# Shaping a nanobody against the Oskar HTH OST-type domain

This site on the HTH OST-type domain of Drosophila melanogaster maternal effect protein Oskar posed a mixed chemical problem. Its helices and strands set acidic and basic side chains beside small nonpolar patches, and a binder covering such a surface has to compensate for the water it strips from charged groups.

Target sequence: EYPDIDSEVRAILLSHAQNGITISSIKSEYRKLTGNPFPLHDNVTDFLLTIPNVTAECSESGKRIFNLKA

Starting nanobody: QVQLVESGGGLVQPGGSLRLSCAASGFTFSKHWMNWVRQPPGKGLEWVSGIGSDGGLTTYADSVEGRFTIIRDNDKKMVYLQMTSLKTEDTAVYYCAREVNDEESDDYVLGGVEGQGTQVTVSS

Every structure and outcome here was computed, and none was measured. Numbering runs sequentially along each chain, without an antibody scheme, and residues belong to the binder unless assigned to the target. Each trial altered the incumbent, the best design up to that point.

## 1. L57→I, L110→F, G111→A

Combining L57→I, L110→F and G111→A ranked lower than the start. L57 had rested against target D46 and L49, L110 had shared a backbone hydrogen bond with target G62, and G111 had lacked a steady partner. The variant could not be placed reliably, so no single change could be blamed.

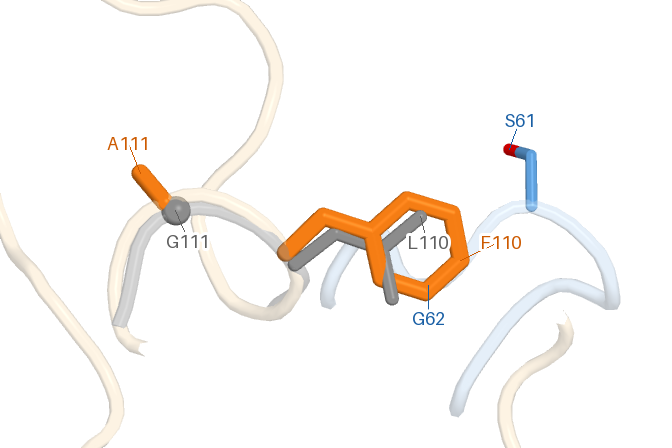
L110→F and G111→A near target S61 and G62, with the old binder laid onto the new pose, old side chains in gray, new ones in orange and target residues in blue. Each close-up shows one of several predicted models, with close polar atoms joined by dashes; a bond that most other predictions lack is treated as absent in the text.

## 2. L57→R, D106→S, V109→D

Together, L57→R, D106→S and V109→D were predicted to weaken binding. D106 had hydrogen-bonded to target T22 and S24, while V109 had lain against target C58 and R64. No dependable pose emerged. Charging two nonpolar contact positions may have been costly, as may shortening residue 106.

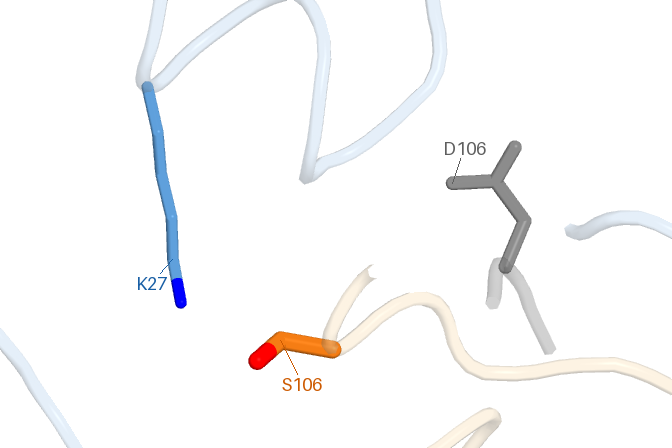
D106→S and target K27, with the old binder overlaid on the new pose.

## 3. N35→W, D106→Q

The N35→W and D106→Q variant underperformed in silico. N35 had hydrogen-bonded to target R64, and a bulky indole cannot accept such a bond as an amide oxygen does. Glutamine also removed the charge at 106. With the pose uncertain, either explanation remained possible.

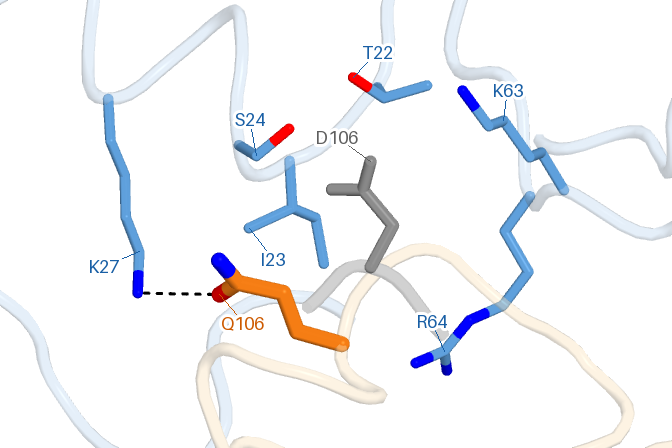
D106→Q among target T22, I23, S24, K27, K63 and R64.

## 4. T59→Y, D106→L, V109→Y

Introducing T59→Y, D106→L and V109→Y gave a poorer predicted binder, with no trustworthy placement. T59 had touched target A56, where a tyrosine might have been crowded. Leucine could not reproduce the side-chain hydrogen bonds of D106, though that loss was not isolated.

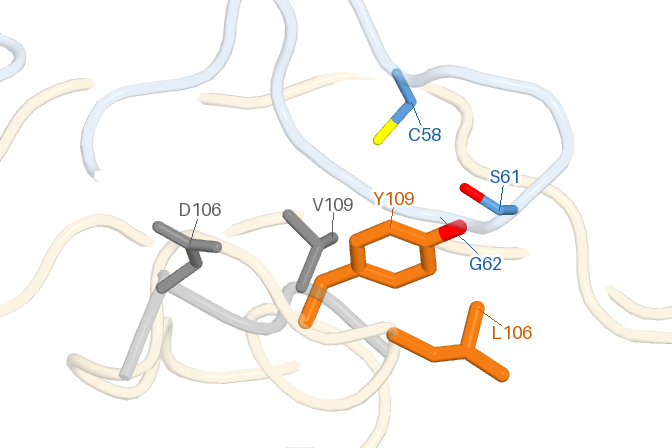
D106→L and V109→Y near target C58, S61 and G62, with the old binder superimposed on the new pose.

## 5. W33→M

W33→M ranked about level with the start and was not kept. Tryptophan had covered target T45 and L49 and hydrogen-bonded to target D46, whereas methionine retained only the threonine contact. D106 lost contacts too. New interactions of S53 with target D46 and of W47 with target R64 may have compensated.

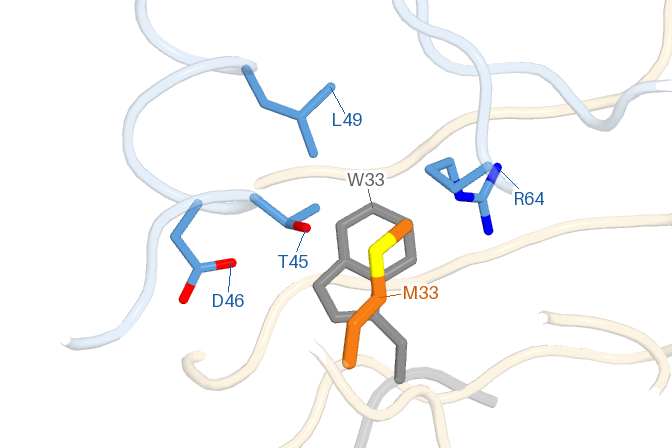
W33→M beside target T45, D46, L49 and R64.

## 6. W33→R, N35→Y, E99→Y

The set W33→R, N35→Y and E99→Y was expected to reduce affinity greatly. It replaced both the hydrogen-bonding partner (N35) and the salt-bridge partner (E99) of target R64, while adding a positive charge nearby. That combination plausibly made the arginine hard to accommodate, but the pose was too uncertain to confirm it.

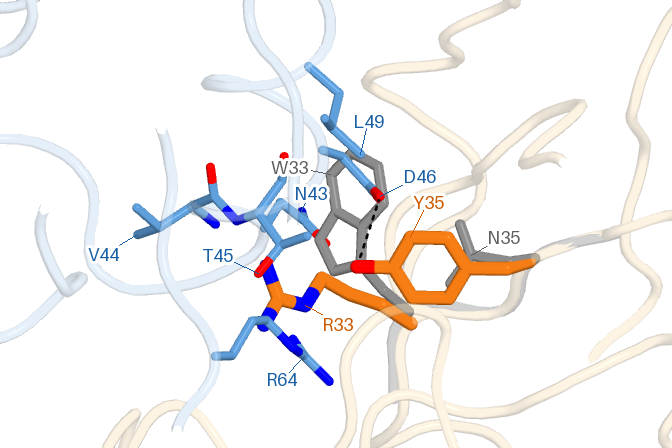
W33→R and N35→Y near target T45, D46, L49 and R64, with the old binder laid onto the new pose.

## 7. E99→Y, V109→Y

Pairing E99→Y with V109→Y outperformed the start in silico and gave a new incumbent. Y99 lay against target R64 in place of the salt bridge, an arrangement that can suit an aromatic ring and a flat guanidinium group. Residue 109 left target C58, G62 and R64 for target K63.

The pose shifted as well. D106 gained a salt bridge to target K27 and W33 reached target R64, while the hydrogen bonds from W33 to target D46, N35 to target R64 and D106 to target T22 disappeared. Neither tyrosine could be credited alone.

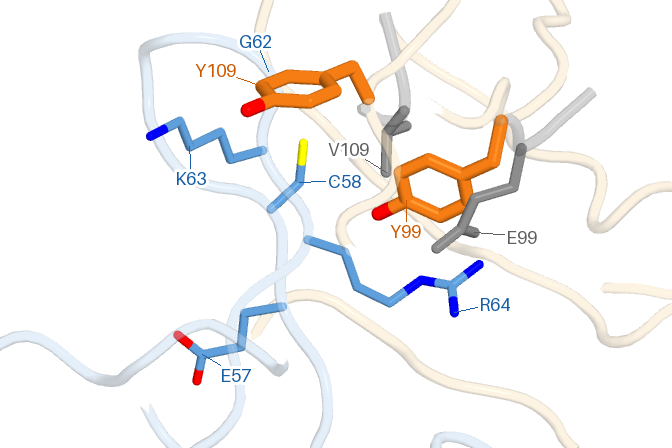
E99→Y and V109→Y with target E57, C58, G62, K63 and R64.

## 8. Y99→T

Y99→T ranked far lower than the incumbent. The ring that had met target R64 was gone, and the complex no longer had a well-defined arrangement. Since both glutamate and tyrosine had engaged that arginine, threonine was probably too short to do the job.

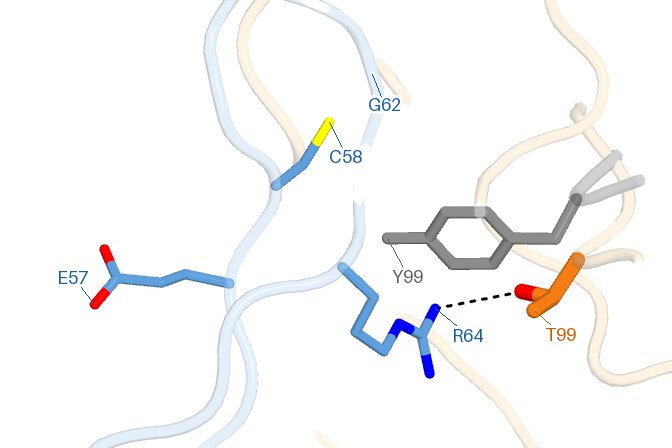
Y99→T near target E57, C58, G62 and R64.

## 9. Y99→E, N101→H, Y109→V

Applying Y99→E, N101→H and Y109→V was predicted to strengthen binding, and all three were carried forward. E99 and N35 recovered their polar bonds to target R64, as did W33 to target D46. V109 stayed against target K63, and T59 gained a hydrogen bond to the backbone of target A56.

Two changes were reversions, so only N101→H separated this design from the lower-ranked start. Neither residue at 101 made steady target contact. Histidine may have influenced the loop's shape, but its contacts did not explain the gain.

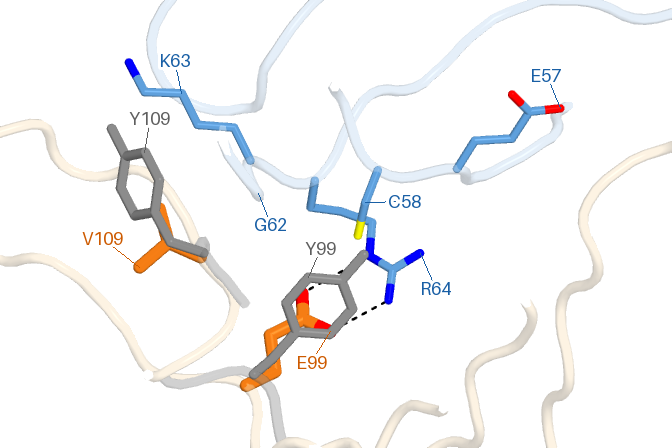
Y99→E and Y109→V with target E57, C58, G62, K63 and R64.

## 10. D107→H, Y108→Q

With D107→H and Y108→Q, the design was a much poorer predicted binder. D107 had hydrogen-bonded to target T22 and S24 and to the target backbone at I23 and S24, besides forming a salt bridge with target K63. Histidine lost this network, which seemed well suited to a compact carboxylate.

H107 instead took over the contact with target I23 and the backbone bond to target R64 from Y108, leaving Q108 only grazing the surface.

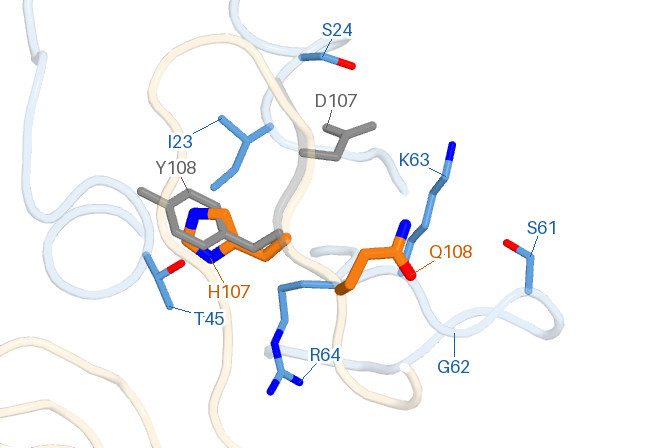
D107→H and Y108→Q near target I23, S24, S61, G62, K63 and R64.

## 11. L57→I, H101→Y, L110→F

The combination of L57→I, H101→Y and L110→F underperformed heavily in silico. L57 had contacted target D46 and L49, and L110 had fitted against target C58 and G62. Reshaping either leucine or losing H101 could have mattered, and no credible pose was available to distinguish them.

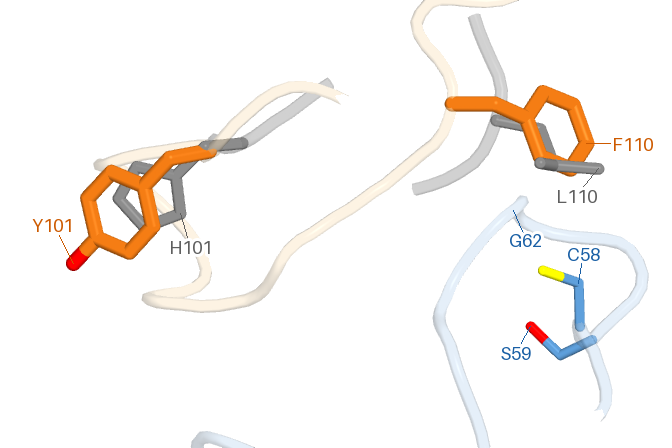
L110→F and H101→Y with target C58, S59 and G62.

## 12. S53→A

S53→A ranked slightly higher and joined the incumbent. The change removed a hydroxyl, but neither side chain touched the target consistently, so the contacts left this small gain unexplained.

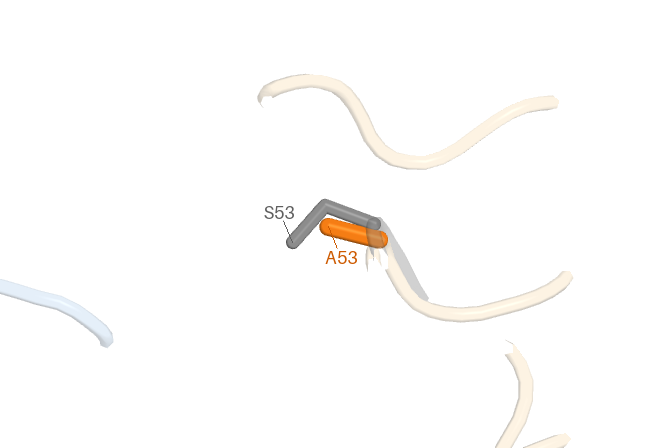
S53→A, with no target residue close enough to draw.

## 13. L57→H, S105→D

L57→H plus S105→D was predicted to weaken binding sharply. H57 still met target D46 and L49, and D105 formed a salt bridge with target K63, which serine had only brushed. Packing against target G62 passed from L110 to V109. These contacts did not account for the drop, although burying more polar groups may have carried a desolvation cost.

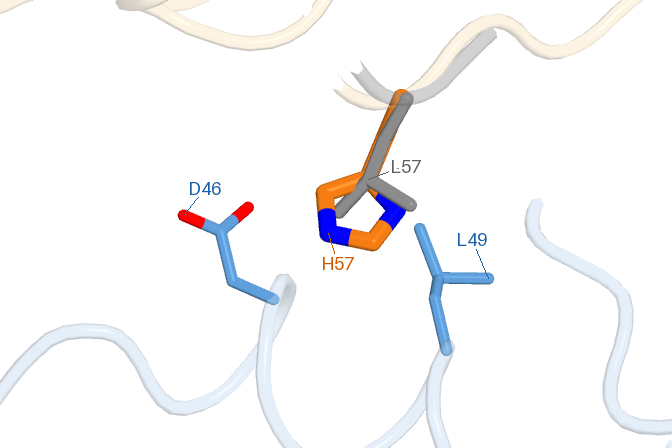
L57→H beside target D46 and L49.

## 14. L110→F

On its own, L110→F was expected to reduce affinity. Phenylalanine preserved the contacts with target C58 and G62, including the backbone bond, while D107 lost its packing against target S24 and some contacts appeared elsewhere. The rigid ring perhaps fitted less comfortably than leucine, which could also have contributed in trials 1 and 11.

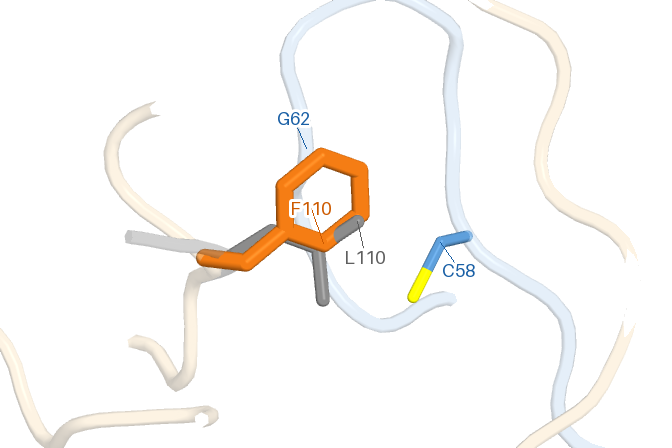
L110→F against target C58 and G62.

## 15. L57→F

L57→F made a slightly better predicted binder and was retained. The ring kept leucine's contacts with target D46 and L49 and extended to target T50. Covering a little more of this helix without adding polarity was a plausible source of the gain.

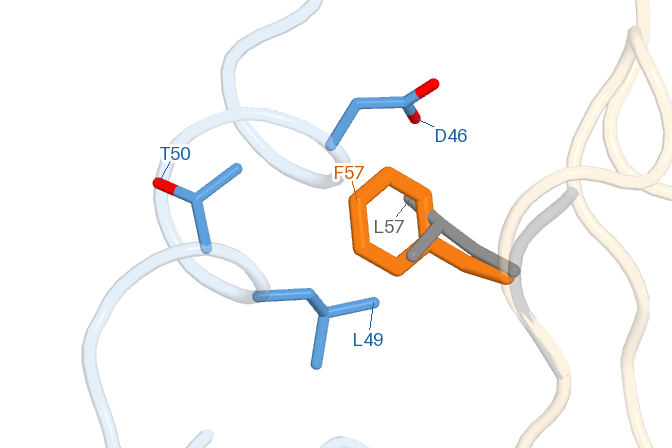
L57→F against target D46, L49 and T50.

## 16. F57→I, G111→A

F57→I with G111→A left the ranking essentially unchanged, so the incumbent stayed. Isoleucine contacted target D46 and L49 but no longer reached target T50, and A111, like glycine, had no steady partner. T59 lost its hold on target A56, while W33 gained packing against target D46. The tie suggested that position 57 did not require an aromatic ring.

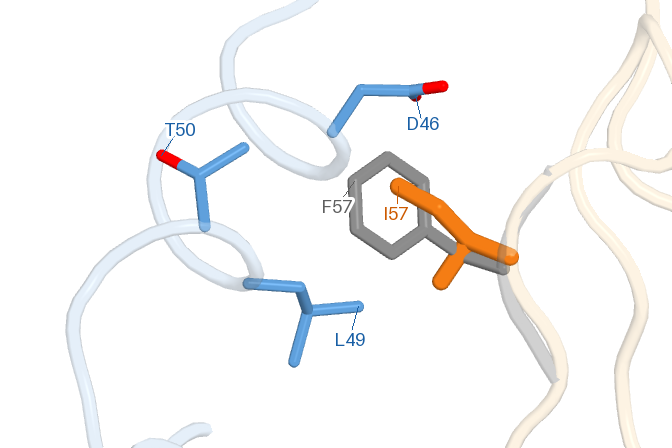
F57→I near target D46, L49 and T50.

## The resulting design and the target's preferences

Best design overall: QVQLVESGGGLVQPGGSLRLSCAASGFTFSKHWMNWVRQPPGKGLEWVSGIGADGGFTTYADSVEGRFTIIRDNDKKMVYLQMTSLKTEDTAVYYCAREVHDEESDDYVLGGVEGQGTQVTVSS

This nanobody carried S53→A, L57→F and N101→H and ranked far higher than the start, with moderate confidence in its modelled interface.

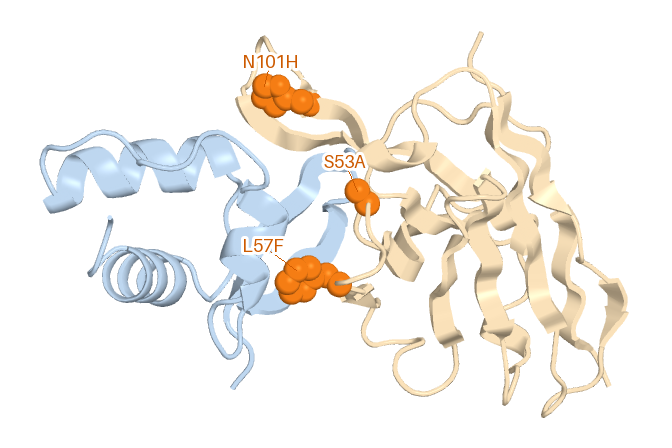
The whole final complex, with the target in pale blue, the binder in pale orange and side chains differing from the start as orange spheres.

The predictions favored polar partners for the target's basic residues: E99 and N35 for target R64, D106 for target K27, and D107 for target K63 and the neighboring target T22 to S24 segment. Tyrosine could serve at 99 alongside Y109. Y108 and L110 secured the loop through backbone bonds to target R64 and G62.

Around these, the models favored nonpolar cover: W33 over target T45 and L49, W47 against target E57 and C58, leucine at 110, and a hydrophobic residue at 57, where phenylalanine narrowly beat leucine. Methionine was tolerated at 33, and H101 and A53 were preferred despite lacking steady contacts.

The clearest things to avoid, by prediction, were a short threonine at 99 and phenylalanine at 110. Charged or polar residues at 57, bulky rings at 35 and replacements of D106 or D107 also fared poorly, though only ever tested alongside other changes.